Client: The target is a dinitrogenase iron-molybdenum cofactor biosynthesis domain-containing protein from Piscirickettsiaceae: MKIAFSSPNGKTLAGHAGKCPGFVVMEVKEGDVTSSLRVKLAKDQVFSQLAGPLSALPEHPLQGIDKLVTKGCGEGLVRRLASDGIEVIVTDVDTPEAFMETLTKV

The starting nanobody, numbered sequentially rather than by an antibody scheme, is: EVQLVESGGGLVQPGGSLTLSCAASGSIGLIIGMAWYRQAPGKKRELVAGISELRRTKYADSVKGRFTISRDNAKNSVYLQMNSLRAEDTAVYYCAVETISNRDGYHWGQGTLVTVSS

Structure prediction before any mutation:
Amino acid sequence: MKIAFSSPNGKTLAGHAGKCPGFVVMEVKEGDVTSSLRVKLAKDQVFSQLAGPLSALPEHPLQGIDKLVTKGCGEGLVRRLASDGIEVIVTDVDTPEAFMETLTKV
Amino acid sequence: EVQLVESGGGLVQPGGSLTLSCAASGSIGLIIGMAWYRQAPGKKRELVAGISELRRTKYADSVKGRFTISRDNAKNSVYLQMNSLRAEDTAVYYCAVETISNRDGYHWGQGTLVTVSS
Repeated sequence: MKIAFSSPNGKTLAGHAGKCPGFVVMEVKEGDVTSSLRVKLAKDQVFSQLAGPLSALPEHPLQGIDKLVTKGCGEGLVRRLASDGIEVIVTDVDTPEAFMETLTKV
Repeated sequence: EVQLVESGGGLVQPGGSLTLSCAASGSIGLIIGMAWYRQAPGKKRELVAGISELRRTKYADSVKGRFTISRDNAKNSVYLQMNSLRAEDTAVYYCAVETISNRDGYHWGQGTLVTVSS
């Protein structure tokens, strides 16, 4: 499972996912984070600039993600990503690491 | 608004088995935690078992080895397999869920009665 976090600074979650130029992408296998990478988008790769669905853009740096975690996302982008099987999670959690902790807490 | 529907309660003899089910519906978003609680007459409500979104589990000592919690994230459902039931397991069992948007509280079901009696 791949999770993208809106995070231009690579440390904290940000809002405005449609205009966000930077992400942290975590790969999760069997409940464990197996990789964490910063991903920067070119100007024409920012979600608000895309003319079509992410699934039609095989070279997009966020191709293959299962979830997008952000402090804010427009309803149009939520629907577009949902049509590609990408769940958008809007949260007030401050960091990618703090969000991952919510998924393991018992 | 979140709705929880429990099922699977009933009357069973000591040593028997039951499976409890709970389905969450409504405007729920991400469910980060699901749990079963129980309350016997005259006693406080107690945690029986909990399971996180990434499938970490916790059990009350009194049920370890006899009860198994599981969840189906696609169906927003949680299950409790109860084996080797004892009279002291008699209680109303409540489903509880925690969502990403309300991390400091649970949404509760109405409860399902489990009676273990010879």

Consultant: All structures and binding effects here are computed predictions, not experimental measurements.

Client: Predict the consequence of the nanobody edits G29S and R55G for target engagement.

Consultant: Probably much weaker engagement, with no reliable bound pose. Neither G29 in CDR1 nor R55 in CDR2 steadily touches the target, so contacts don't explain it. Removing one glycine and adding another may alter the loops' shapes. The starting design remains the parent sequence, on which edits are made.

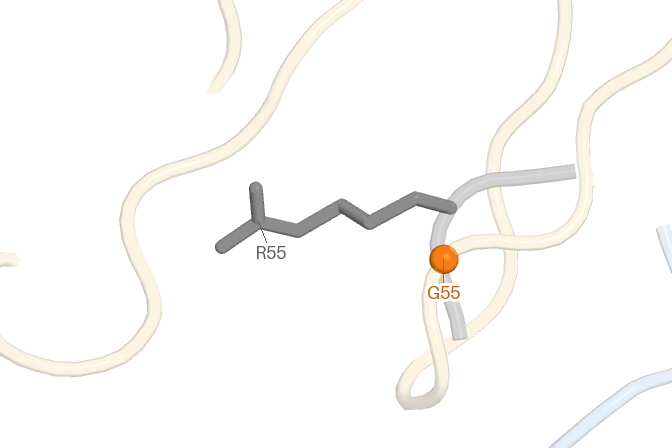
R55G is shown with no target residue near enough to draw; close-ups color the old side chain gray, the new one orange and target residues blue. The close-ups each come from a single predicted structure, whose polar contacts are dashed; the discussion ignores those that don't recur across predictions.

Client: True or false: S52P, L54M and R56N make it a weaker binder.

Consultant: True, it is predicted to become far weaker, so the edits are dropped. In the parent sequence, CDR2 residues S52 and L54 hydrogen-bond to the backbone of target L103, and all three edited residues rest against target T104. The variant has no convincing placement. Proline lacks serine's hydroxyl, which may contribute.

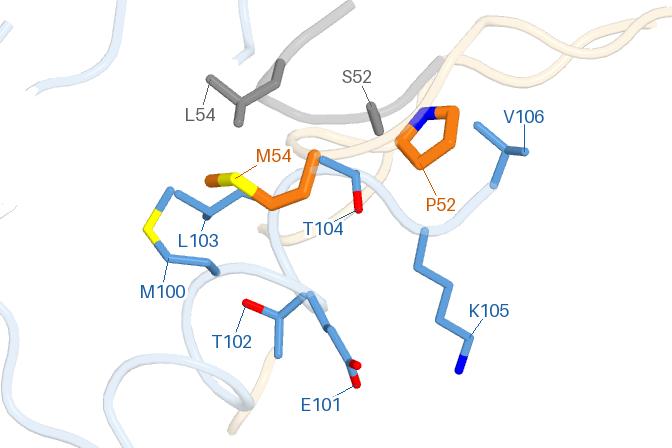
L54M and S52P are overlaid on the earlier pose, beside target residues M100 through V106.

Client: Do E53Y and I100L leave binding intact?

Consultant: Yes, and they improve predicted binding. In CDR2, Y53 keeps the backbone hydrogen bond and packing with target L103, and adds packing and a hydrogen bond with target K67. Tyrosine's ring and hydroxyl plausibly suit lysine's long stem and polar tip. In CDR3, L100 covers target F99 and T102 as isoleucine does. Binder S52 also gains a bond to the target's T104 backbone, and binder E98 a salt bridge to target K105. Both edits enter the parent sequence, with their separate shares unknown.

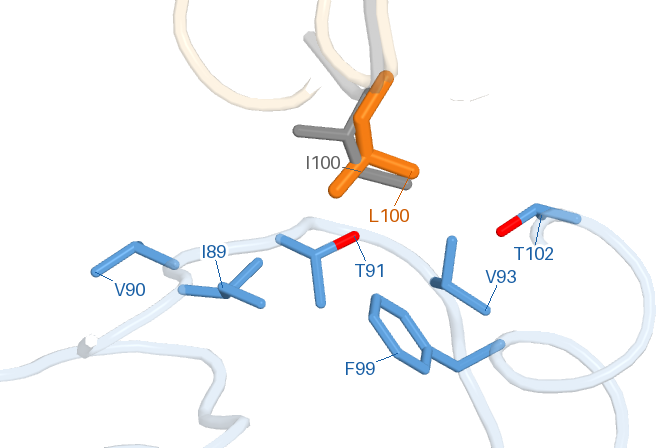
I100L is shown with target residues including I89, F99 and T102.

Client: What do L30R, I32Y and R103M do to engagement?

Consultant: They probably weaken it greatly, and are discarded. The parent sequence sets CDR1 residues L30 and I32 against target F99 and T102, while R103 in CDR3 pairs with target D92. No dependable pose remains. Charge beside a phenylalanine, extra bulk and a missing salt bridge could each hurt.

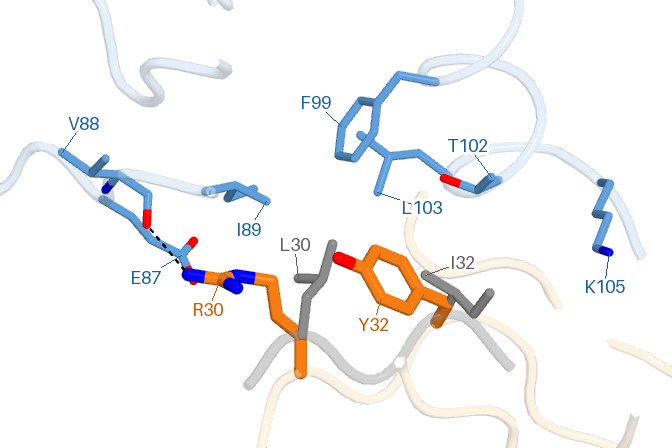
L30R and I32Y appear near target I89, F99, T102 and L103.

Client: True or false: L30N with R56L weakens binding.

Consultant: True, modelled binding falls sharply, and the parent sequence stands. There, binder L30 touches target F99, while binder R56 bonds to the target's G31 backbone, pairs with D32 and lies against T104. The variant cannot be placed reliably, perhaps because asparagine suits a greasy contact poorly and leucine cannot make arginine's polar bonds.

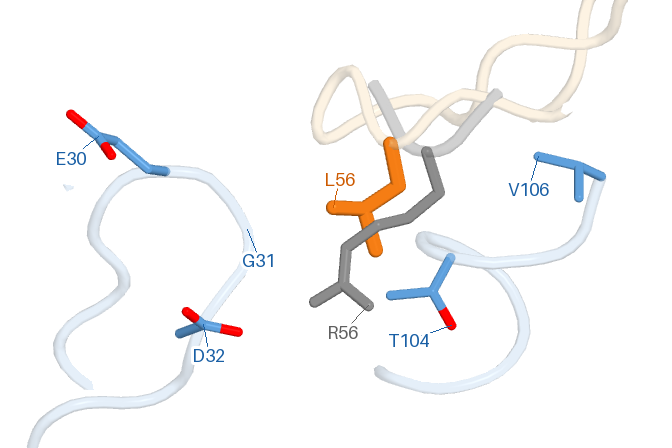
R56L is shown beside target G31, D32 and T104.

Client: Does binding survive I32L and G50R?

Consultant: It is predicted to be badly impaired, so neither is kept. Binder residue 32 still meets target T102, and R50 in CDR2 presses on target V106, which glycine only grazes. However, binder R56 loses its bond to target G31, and binder L100 loses target T102. The new shapes may nudge neighboring contacts out of place.

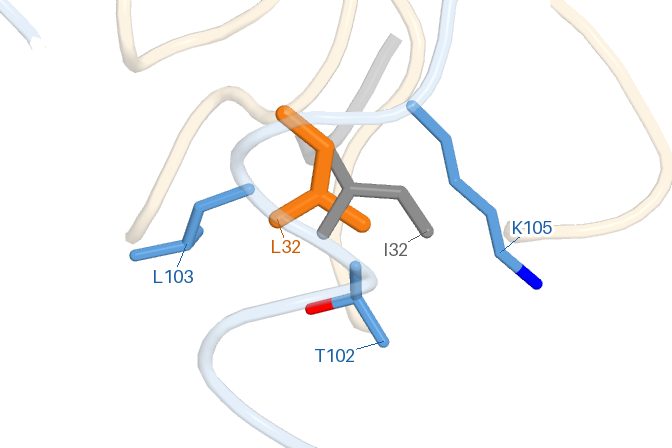
I32L appears with target T102, L103 and K105.

Client: Predict engagement after Y53L, L54T and R103I.

Consultant: Probably far weaker, so this step is set aside. The edits remove the tyrosine that reaches target K67, the leucine lying against target V28, G31, L103 and T104, and the charge paired with target D92. Any of these losses might explain why no trustworthy pose emerges.

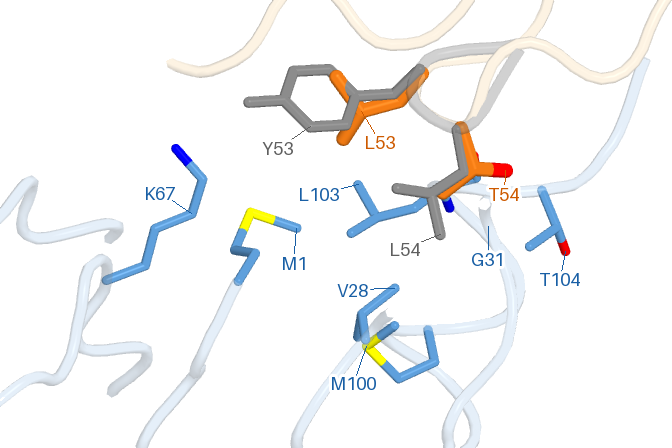
L54T and Y53L are overlaid on the earlier pose, near target V28, G31, K67 and L103.

Client: True or false: S52T, Y53W and R56G give a weaker binder.

Consultant: True, much weaker in the prediction, and the parent sequence is unchanged. Its S52 bonds to the target backbone at L103 and T104, its Y53 to K67, and its R56 to G31 and D32. The variant's placement is uncertain. Threonine adds a branch, tryptophan lacks the hydroxyl and glycine has no side chain, so several causes are plausible.

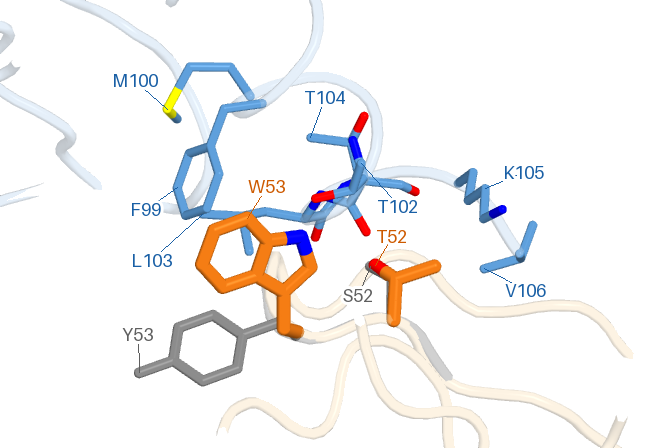
Y53W and S52T are overlaid on the earlier pose, near target F99, L103, T104 and V106.

Client: Do G29S, R56H and S101K leave binding intact?

Consultant: Yes, and binding is expected to improve, so all three join the parent sequence. The contacts don't show why. Binder positions 29 and 101, the latter in CDR3, make no lasting contact before or after. H56 keeps target T104 but gives up the bonds to G31 and D32, and binder E98 loses its salt bridge. Since G29S is tolerated here, R55G becomes the likelier culprit in the first step.

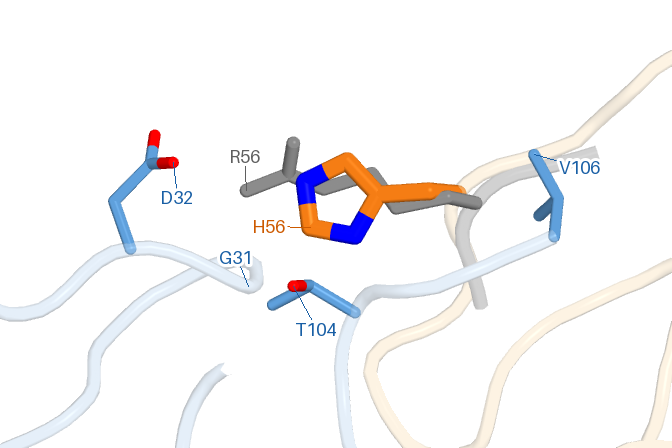
R56H is shown with target G31, D32, T104 and V106.

Client: How does engagement respond to L54F and R103L?

Consultant: It probably becomes much weaker, and the pair is dropped. F54 retains most of leucine's contacts but trades target T104 for M100. Binder H56 gains a bond to the target's T104 backbone, while S52 loses its bond to target L103. Meanwhile, R103L gives up the salt bridge with target D92 and only brushes T102. Either the larger ring or the lost charge could be responsible.

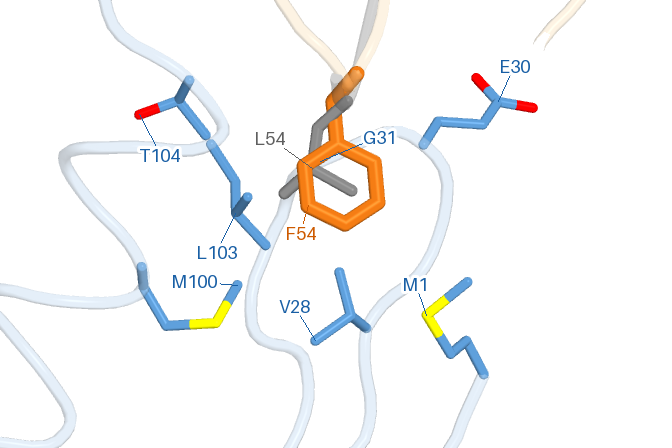
L54F appears among target V28, G31, M100, L103 and T104.

Client: True or false: S52Y, L54F and H56Q reduce binding.

Consultant: True, the computed loss is large, so none carries forward. All three original residues lean on target T104, and the variant finds no reliable pose. Two new aromatic rings may crowd the place where CDR2 hydrogen-bonds to the end of the target helix.

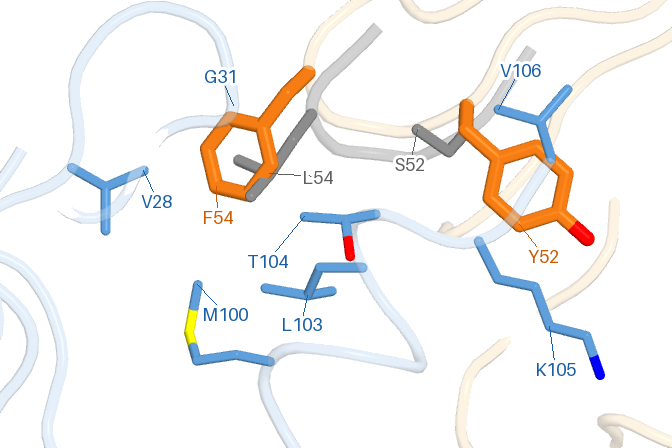
L54F and S52Y are shown near target V28, M100, L103 and T104.

Client: Is binding preserved with Y53L and H56R?

Consultant: No, predicted binding is severely impaired, and the parent sequence stays. Its Y53 contacts target K67 and L103, and its H56 contacts T104, whereas the variant has no credible pose. Arginine at 56 is accommodated in earlier designs, so suspicion falls mainly on Y53L.

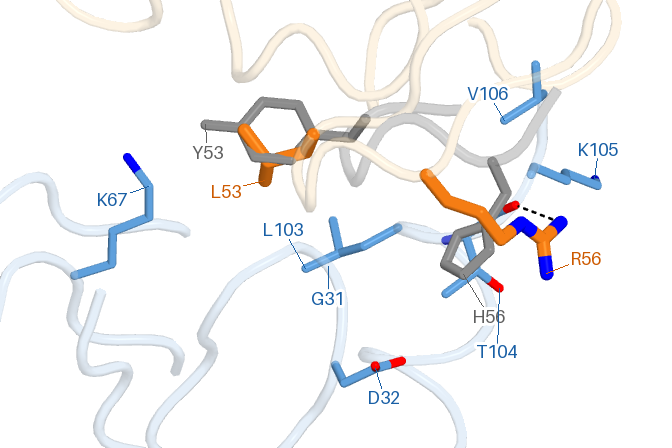
Y53L and H56R appear with target G31, D32, K67, L103 and T104.

Client: Predict the consequence of G33V and E98K for engagement.

Consultant: Probably stronger engagement, and both enter the parent sequence. In CDR1, V33 reaches the target's terminal V106, where glycine makes no steady contact. Two valines make a plausible hydrophobic pairing. Position 98 in CDR3 has no persistent contact on either side of this step, but its charge reversal may still matter, so valine cannot take sole credit.

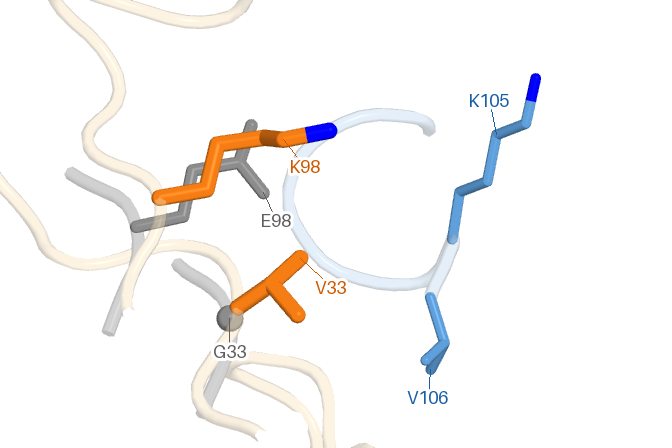
G33V and E98K are shown with target K105 and V106.

Client: True or false: S52Y with L100I makes a weaker binder.

Consultant: True, it is expected to be far weaker, and is discarded. Binder S52 bonds to the target's L103 and T104 backbone, and binder L100 covers F99 and T102; after the edits, no pose is dependable. Isoleucine makes those same contacts in the starting design, which points toward the bulky tyrosine.

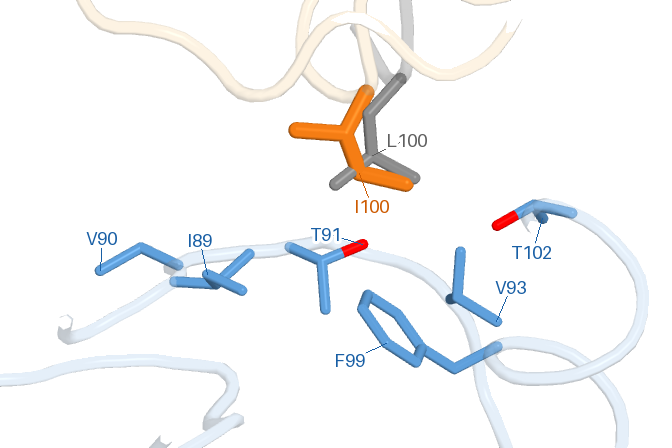
L100I appears near target I89, F99 and T102.

Client: Do Y53N and H56R leave binding intact?

Consultant: No, they impair predicted binding and are not kept. N53 holds on to target L103 but loses K67, and binder L54 loses target V28. R56 keeps the G31 and T104 contacts that histidine now makes and restores the D32 salt bridge, apparently without compensating. The drop is milder than with Y53L and H56R, though the parent sequence differs, so losing K67 may not be the whole story for leucine.

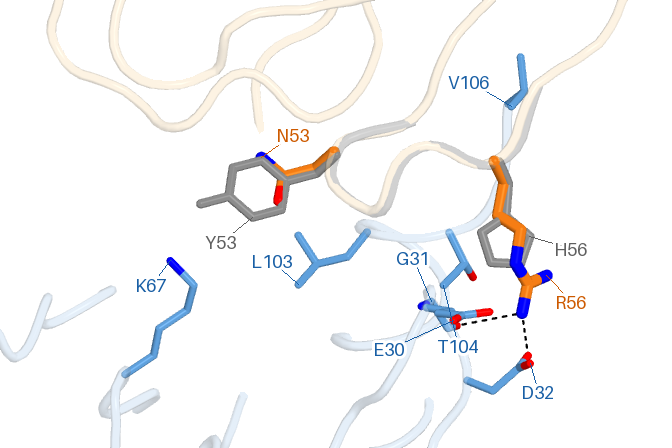
H56R and Y53N are shown with target G31, D32, K67, L103 and T104.

Client: What happens to engagement with L54G, L100Q and R103A?

Consultant: It probably weakens greatly, so the parent sequence holds. G54 keeps only its backbone bond to target L103, Q100 leaves target F99 and T102 for I89, and A103 cannot pair with target D92. The pose shifts: binder L30 gains target L103, but I32 and Y53 lose target T102 and K67, respectively. The backbone bond seems insufficient without the surrounding side chains.

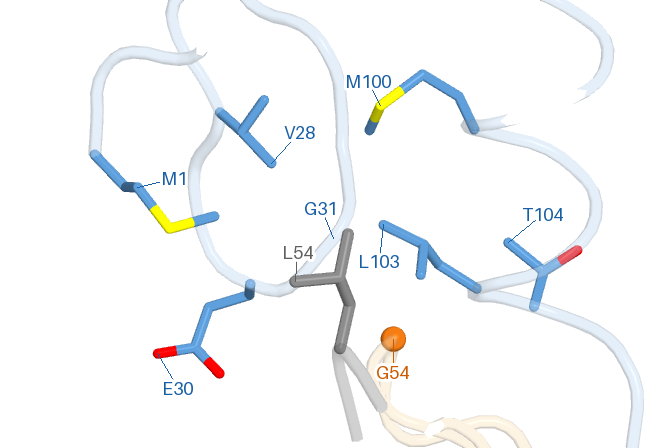
L54G appears among target V28, G31, L103 and T104.

Client: True or false: S52T and H56Q weaken binding.

Consultant: True, by a wide predicted margin, so neither is adopted. T52 touches target L103 through V106 but loses serine's hydrogen bond to T104. Q56 stays against T104 without bonding to target G31, and binder Y53 loses its backbone bond to target L103. Broader packing apparently cannot replace well-aligned hydrogen bonds.

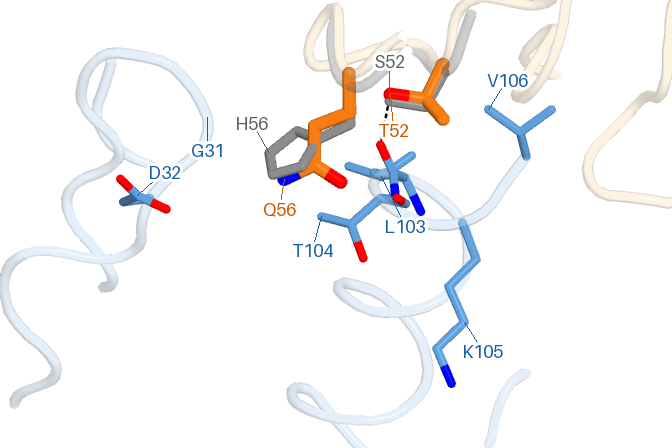
S52T and H56Q are shown with target G31, D32 and L103 through V106.

Client: Which design comes out best overall?

Consultant: The one carrying G29S, G33V, E53Y, R56H, E98K, I100L and S101K. It has a confidently modelled interface and is predicted to bind far better than the start: EVQLVESGGGLVQPGGSLTLSCAASGSISLIIVMAWYRQAPGKKRELVAGISYLRHTKYADSVKGRFTISRDNAKNSVYLQMNSLRAEDTAVYYCAVKTLKNRDGYHWGQGTLVTVSS

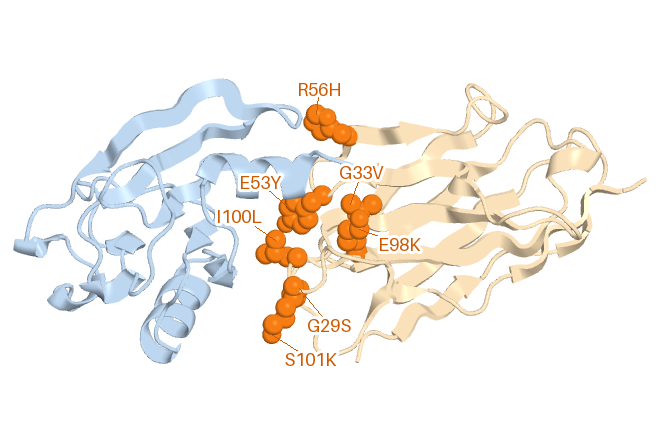
The final complex shows the target in pale blue and the binder in pale orange, with side chains that differ from the start as orange spheres.

Client: What does this target want from a binder?

Consultant: The predictions favor a CDR2 fitted closely to the end of the target helix at L103 and T104. That means a small hydrogen-bonding serine at binder position 52, tyrosine at 53 reaching target K67, and leucine at 54 against target V28 and L103. Histidine serves at 56, where a salt bridge to target D32 appears dispensable.

Around that core, they favor aliphatic side chains: binder I32 on target T102, V33 on target V106, and L100 on target F99 and T102. Binder K58 also rests on V106, and binder R103 supplies a positive charge for target D92.

They disfavor designs that replace S52, shrink or enlarge L54, put polar residues at 30 or 100, add arginine at 50 or glycine at 55, or remove the charge at 103. Every step combines edits, so each single-position preference remains an inference.